# Fitting a nanobody to a sigma factor

The surface this nanobody covered was mostly helical, with a patch of exposed aromatic rings, some neighboring leucines and a border of arginines and lysines. It belonged to a sigma-70 family RNA polymerase sigma factor from Actinomycetes.

Target sequence: MTSPATTRVRPSDSDLDAQSPAADLVRVYLNGIGRTALLTAADEVELAKRIEAGLYAQHLLETSKRLSAAKKKDLAILVRDGQAARQHLLEANLRLVVSLAKRYTGRGMPLLDLIQEGNLGLIRAMEKFDYTKGFKFSTYATWWIRQAITRGMADQSRT

Starting nanobody: DVQLVESGGGLVQAGGSLRLSCAASGFTLSDNPVYWGRQAPGKGREWVSDIIEELDIRYYASSVKGRFTISRDNAKNTLYLQMNNLKPEDTALYYCVKMDPEGGKMITVWGQGTQVTVSS

Modelled complex:
């Protein structure tokens, strides 16, 4: 088992030595994320609308007193569709997280931990993204991913 | 103060080229996302292109992909849009937009724009 897709990564030596289990995990993760198609700007807007509709449908299910069985069924469909859209947006941007995390290796945090911190930033970006502002989601998400990584590194050094 | 100043627009015949510039002041492009947008007469605003220079990632609207190229000069703190093979439907006010990275809000700052007019 080799890791030819892992290039220029400088985590702690124990995490990415050529034969380390951490290098194998990175390779498996990278192979998995490569299967999700990249999103166009129009795709991002569609996903964002579906996410918002699902969240609103969930709110109605939780707070409305008088919903017919047919209406509850329709709302549940929207909730599941919103959850699928959220997962799709996350998966389509995992390569961005890895790419950004690689730039922070060699500073005392292993690559997989950097990826985990970056994934938290990606999740926060998904929660706050406003597609009406015109940014491509991945460009907006870059700010949240970097903030999460740098905050995670700073918190680690202070503990 | 945060400012974005676009330049390089003008009148050009179809098939022609223009290079737009967006000079930023009061912040650095390396730390702050900025994108190109446009607004054709009587139409809504359209995202055109943005860039994640650190990762060599460039994004384009499908209507301009293959014809437009975004680039950034960090030393001049300037964003560029090279527009080739221009079409009449590219006629629009072109502007750049900054997102505020602090506090997690998507607050936007707009340039005044530069007019591009493509005659047939």
């Amino acid at each position: 088992m080799t890791s030819p897709a892992t290039t220029r990564v400088r985590p702690s030596d124990s995490d990415l030595d050529a034969q380390s289990p951490a290098a194998d995990l990175v390779r498996v993760y990278l192979n998995g994320i490569g299967r999700t198609a990249l999103l166009t700007a129009a795709d991002e807007v569609e996903l964002a609308k579906r996410i918002e509709a699902g969240l609103y449908a969930q709110h109605l299910l939780e707070t409305s007193k008088r919903l017919s069985a047919a209406k509850k069924k329709d709302l549940a469909i929207l909730v599941r569709d919103g959850q699928a859209a959220r997962q799709h947006l996350l998966e389509a941007n995992l390569r961005l997280v890895v790419s950004l995390a690689k730039r922070y290796t060699g500073r005392g945090m292993p690559l997989l931990d950097l990826i985990q911190e970056g994934n938290l930033g990606l999740i926060r970006a998904m929660e706050k993204f406003d597609y009406t502002k015109g940014f491509k989601f991945s460009t907006y998400a870059t700010w949240w991913i970097r903030q999460a990584i740098t905050r995670g590194m700073a918190d680690q050094s202070r503990t | 103060d945060v400012q974005l100043v676009e330049s390089g627009g003008g009148l050009v015949q179809a098939g022609g080229s223009l290079r737009l510039s967006c000079a930023a002041s009061g912040f650095t492009l390396s730390d702050n996302p900025v994108y190109w947008g446009r607004q054709a007469p009587g139409k809504g605003r359209e995202w055109v292109s943005d860039i994640i220079e650190e990762l060599d990632i460039r994004y384009y609207a499908s209507s301009v992909k293959g014809r437009f190229t975004i680039s950034r000069d960090n030393a001049k703190n300037t964003l560029y849009l090279q527009m080739n093979n221009l079409k009449p439907e590219d006629t629009a006010l072109y502007y750049c937009v900054k997102m505020d990275p602090e506090g997690g809000k998507m607050i936007t700052v707009w340039g005044q724009g530069t007019q591009v007019t493509v005659s047939s």

Residues are numbered sequentially along each chain, not by an antibody scheme. Every structure and outcome here was computed, and none was confirmed by experiment.

At the start, the binder's CDR1 and CDR3 loops lay against the target's F135, Y140 and W143, while CDR2 reached L96, R103, T139 and R146. Each variant was built from the running best and compared with it.

## 1. V34Y and E54Q

V34Y with E54Q was predicted to weaken binding greatly. Binder V34 had only grazed target F135, whereas E54 had formed a salt bridge with target R146 and a backbone hydrogen bond to R103. The variant could not be placed reliably. Losing the charge or crowding CDR1 may have been responsible, and the starting design remained the running best.

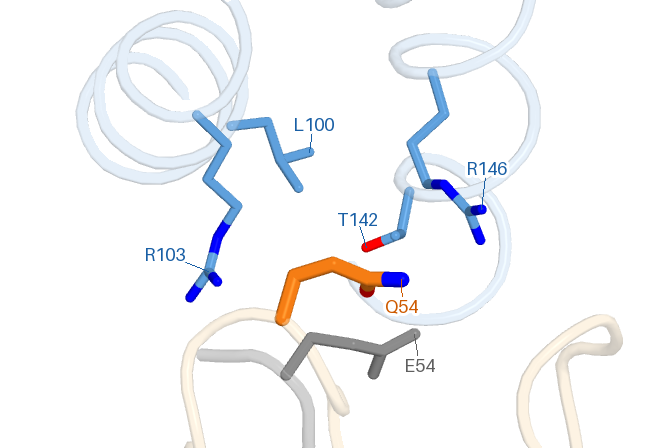
E54Q near target L100, R103, T142 and R146, with the old side chain gray, the new one orange and target residues blue. Here and below, any dashes link polar atoms that lie close in one sampled model; only those that persist from model to model count as bonds in the text.

## 2. D31F and I52T

Combining D31F and I52T gave a far poorer predicted binder. Binder D31 had made a backbone hydrogen bond to target W143, and I52 had rested on target T139. No trustworthy pose emerged, so the loss of an acid or of hydrophobic bulk could only be suspected. Both substitutions were dropped.

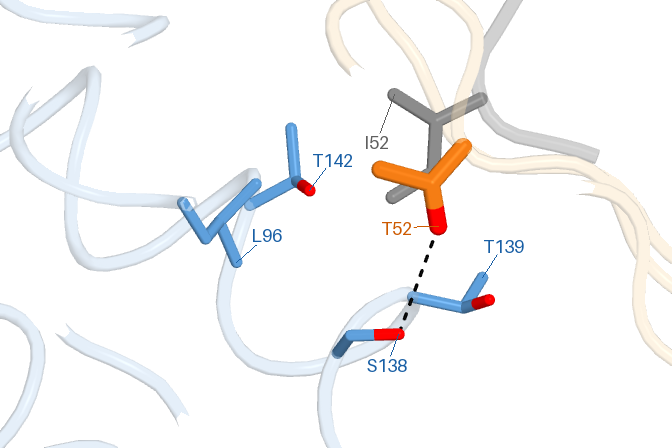
I52T beside target L96, S138, T139 and T142.

## 3. P33V and M106P

With P33V and M106P, the modelled interaction got stronger. The pose shifted: where P33 had touched target F135, T139 and W143, valine met T142 and W143. Binder M106 had stretched across target F129, D130, K133, F135 and Y140, while proline sat against Y140, W143 and W144, plausibly because its ring suits aromatic faces.

Binder D31 and E54 also gained salt bridges to target R103, while Y35 let go of target K133 and G134, and W47 of target A41. Neither substitution could be credited alone, and both entered the running best.

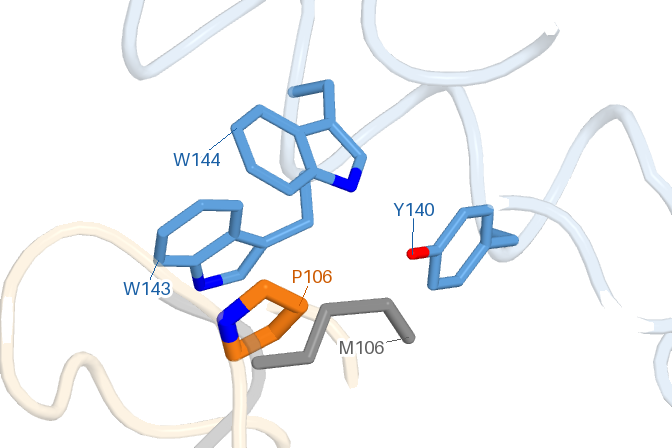
M106P with target Y140, W143 and W144, the old binder laid onto the new pose.

## 4. I52Y and K105I

Predicted affinity fell sharply with I52Y and K105I. In the running best, I52 lay against target L96 and S138, and K105 against target W144, close to the like charge of K128. Any relief from removing that charge was perhaps outweighed by a tyrosine too bulky for position 52, but there was no dependable pose to check. The pair was discarded.

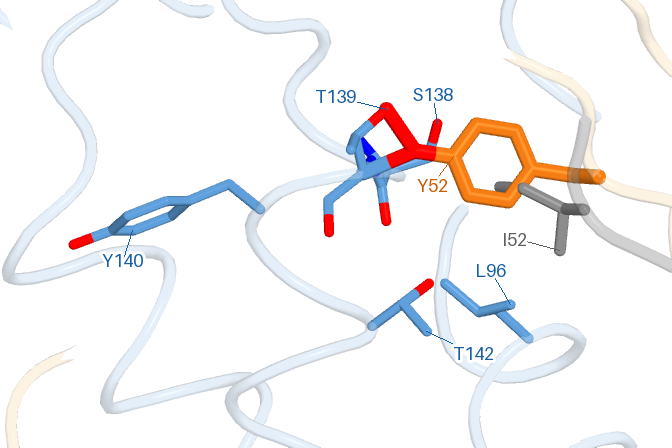
I52Y among target L96, S138, T139, Y140 and T142.

## 5. E54D and P106M

E54D plus P106M was predicted to be very damaging. Binder E54 had lain along target S99, L100 and R103, pairing with R103 and R146, and P106 had occupied the aromatic patch. The variant's placement was uncertain. Aspartate may have been too short, or the original methionine may no longer have suited the shifted pose. Neither was kept.

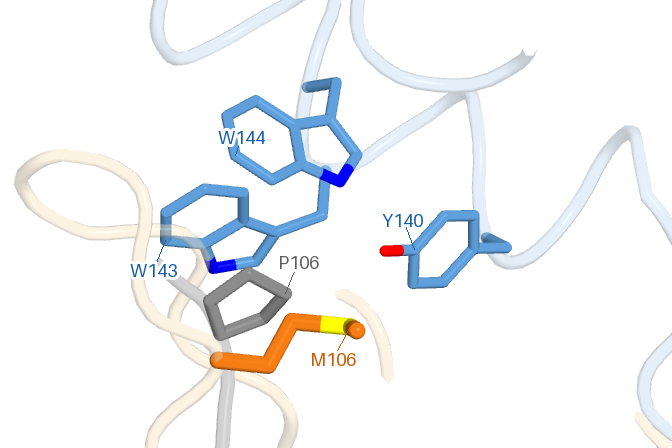
P106M with target Y140, W143 and W144, the variant laid onto the earlier design's pose.

## 6. Y35M and K105E

Y35M and K105E increased predicted affinity. Methionine at binder position 35 kept the tyrosine's contact with target F135. Glutamate at 105 still leaned on target W144, but now also touched K128 and formed a salt bridge with it. Turning repulsion into attraction was a likely explanation, although Y35M may have contributed. This became the running best.

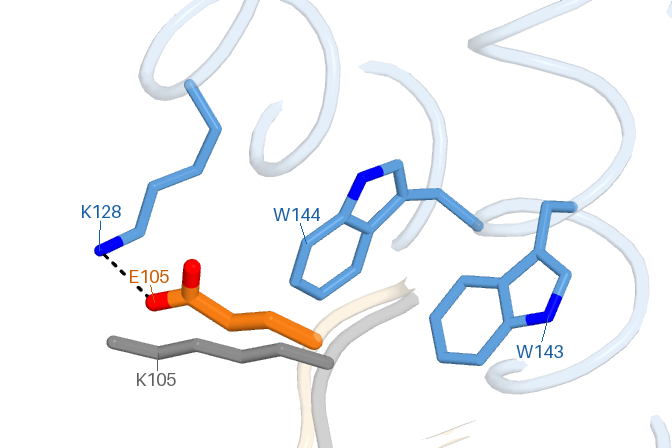
K105E next to target K128, W143 and W144.

## 7. D50L and P106V

The modelled interaction got much weaker with D50L and P106V. Binder D50 had touched target T139 and hydrogen-bonded to it, a bond that leucine's side chain cannot make. Valine at 106 removed the rigid ring that had met target Y140, W143 and W144. Either loss could explain why no convincing complex appeared, and the running best stood.

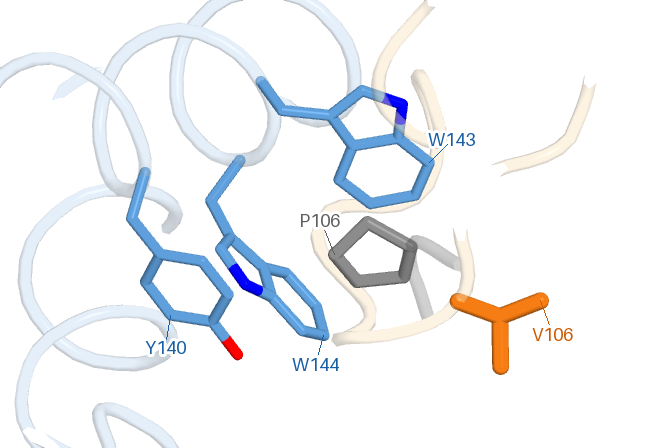
P106V with target Y140, W143 and W144, the variant superimposed on the earlier design's pose.

## 8. S30T and D100T

S30T with D100T made a much poorer predicted binder. Binder S30 had made backbone hydrogen bonds to target R103 and R146, and D100 had just brushed target W143. Neither threonine held a steady contact.

Binder V97 gained a contact with target F135, but N32 lost its backbone bond to target R146, and binder W47 and I52 parted from F135 and S138, respectively. Such scattered losses suggested that the loops had settled differently. The variant was set aside.

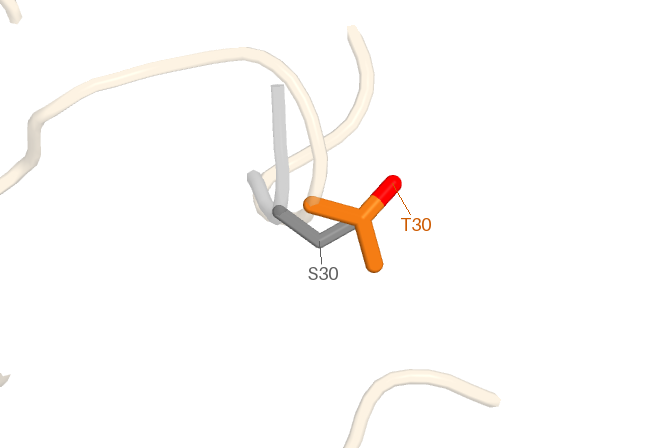
S30T, the old binder laid onto the new pose, with no target residue near enough to draw.

## 9. S30N and D50Y

Together, S30N and D50Y were predicted to weaken binding severely. They altered the binder residues that had hydrogen-bonded to the target's arginines and to T139, leaving no credible pose. Tyrosine may have been too large for the aspartate's place, or asparagine may have reshaped CDR1. Neither went forward.

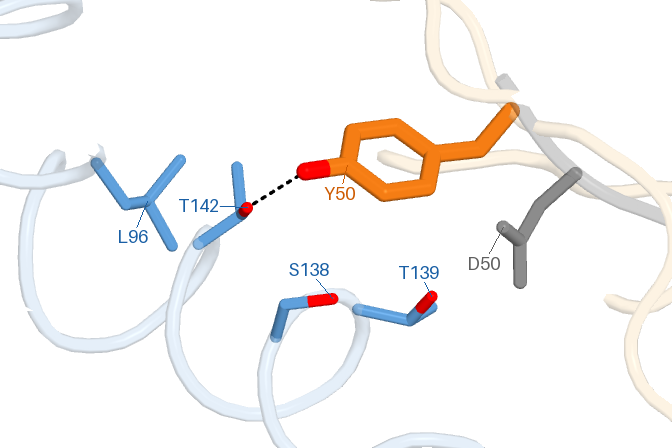
D50Y near target L96, S138, T139 and T142.

## 10. D50Y and P106W

Pairing D50Y with P106W decreased predicted affinity steeply. Large rings replaced the binder's compact contacts with target T139 and the aromatic patch, and the variant could not be positioned with confidence. Every replacement of D50 had now fared badly, hinting that its hydrogen bond mattered, though each came with a second substitution. The running best was unchanged.

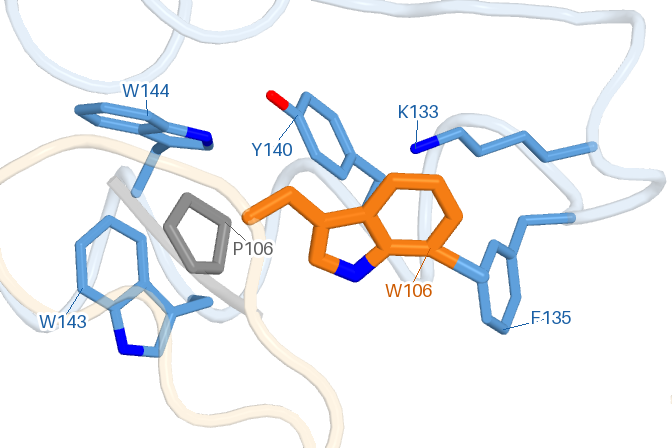
P106W among target K133, F135, Y140, W143 and W144.

## 11. R58A and M99Y

The combination of R58A and M99Y was predicted to be advantageous. Binder position 58 had no steady target contact before or after. M99 had touched target F135, Y140 and W143, and tyrosine kept the latter two while exchanging F135 for T139. Its ring may have fitted the aromatic patch better, and removing an arginine may have helped near a positively charged surface. Both joined the running best.

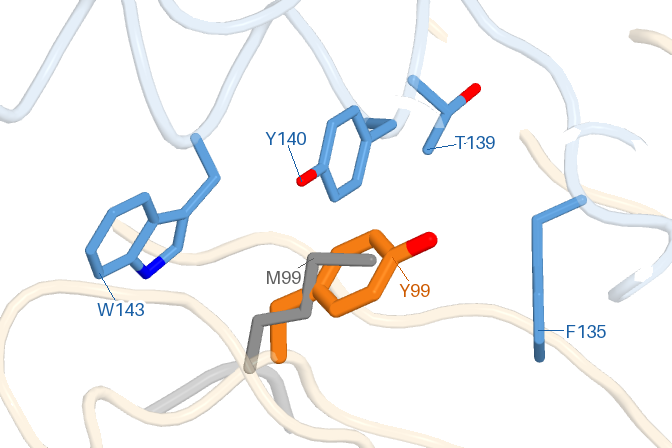
M99Y with target F135, T139, Y140 and W143.

## 12. D31P and L55K

D31P and L55K left the modelled interaction far weaker. Binder D31 had supplied a salt bridge to target R103 and a backbone hydrogen bond to R146, while L55 had nestled against target R95, L96 and S99. The new geometry was unresolved, but removing an acid and adding a lysine probably suited this arginine-rich edge poorly. The pair was dropped.

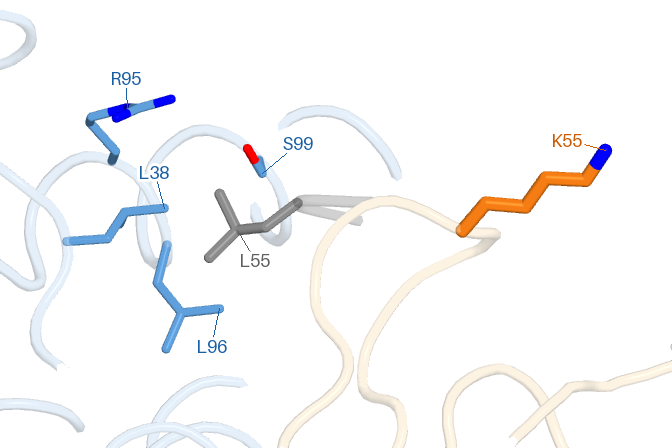
L55K with target L38, R95, L96 and S99, the variant laid onto the earlier design's pose.

## 13. L55H and E105L

L55H with E105L was predicted to be highly damaging. Histidine put a more polar group where leucine had met target L96, and leucine at 105 could not keep the salt bridge to target K128. Without a reliable pose, both remained possible causes. The running best stayed.

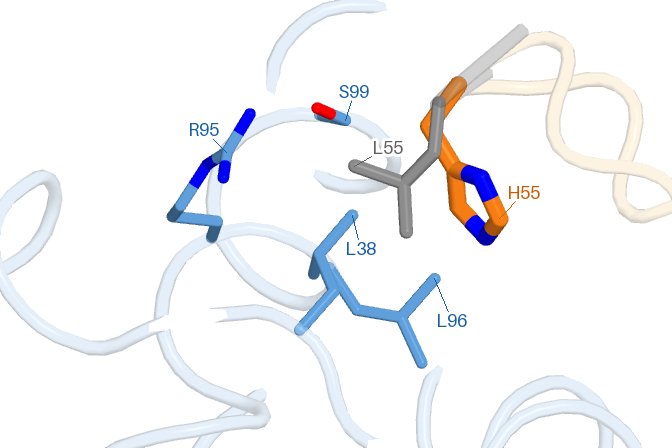
L55H with target L38, R95, L96 and S99, the variant superimposed on the earlier design's pose.

## 14. D31P and Y99W

After D31P and Y99W, predicted affinity decreased greatly. Proline again removed the acid facing target R103 and constrained the backbone, while tryptophan may have overfilled the tyrosine's place against target T139, Y140 and W143. No clear binding arrangement emerged. Since D31P was also in variant 12, this said little about tryptophan itself. Neither was retained.

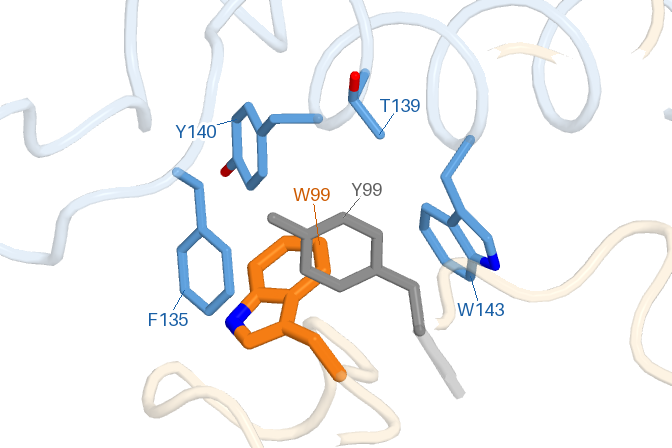
Y99W beside target F135, T139, Y140 and W143.

## 15. S30R and T108N

S30R and T108N produced a far poorer predicted binder. Binder S30 had kept a backbone hydrogen bond to target R103, and T108 had rested on target F135. The variant's pose was too uncertain to interpret, but arginine may have been repelled by the target's arginines, and asparagine lacked threonine's methyl group for packing. The running best held.

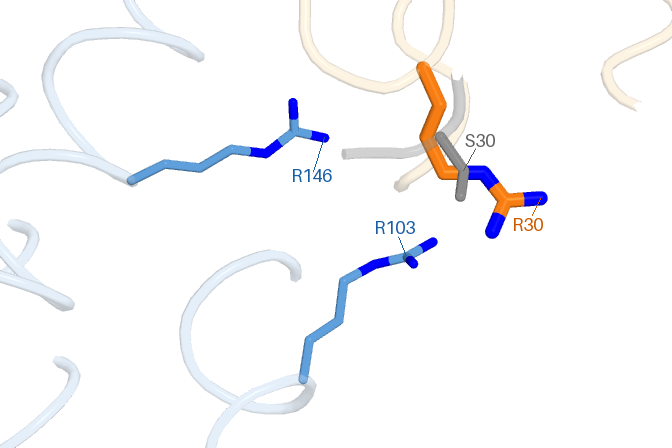
S30R near target R103 and R146.

## What this target wants from a binder

The best design overall was variant 11, carrying P33V, Y35M, R58A, M99Y, K105E and M106P. It was a far better predicted binder than the start, with an interface modelled at moderate confidence.

Final nanobody: DVQLVESGGGLVQAGGSLRLSCAASGFTLSDNVVMWGRQAPGKGREWVSDIIEELDIAYYASSVKGRFTISRDNAKNTLYLQMNNLKPEDTALYYCVKYDPEGGEPITVWGQGTQVTVSS

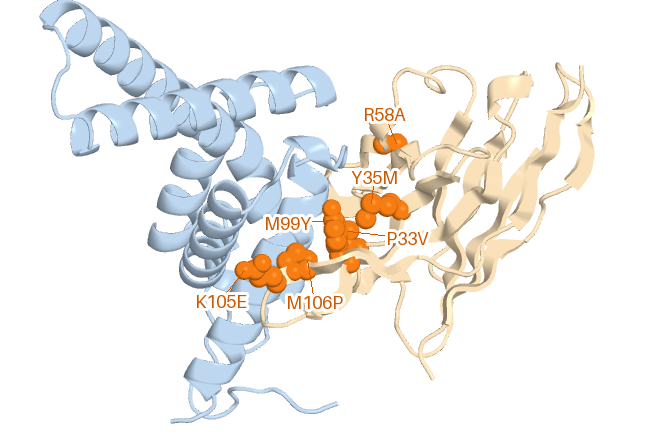
The final complex, with the target pale blue, the binder pale orange and side chains that differ from the start as orange spheres.

On the aromatic patch, the predictions favored hydrophobic side chains of fitting size. Binder V33, Y99, P101 and P106 gathered around target W143, while binder M35, W47 and T108 covered F135. Nearby, they favored aliphatic I52 and L55 against target L96, and a small hydrogen-bonding residue, D50, at target T139.

Along the basic border, they favored acids: D31 for target R103, E54 for target R103 and R146, and E105 for target K128. Backbone hydrogen bonds from binder positions 30 to 32 engaged the same arginines.

The predictions disfavored variants that removed or shortened those acids, added positive charge near the target's arginines, put large rings at binder positions 50 or 52, made 52 or 55 polar, or replaced S30 or P106. Because substitutions always came in pairs, each preference at a single position remained an inference.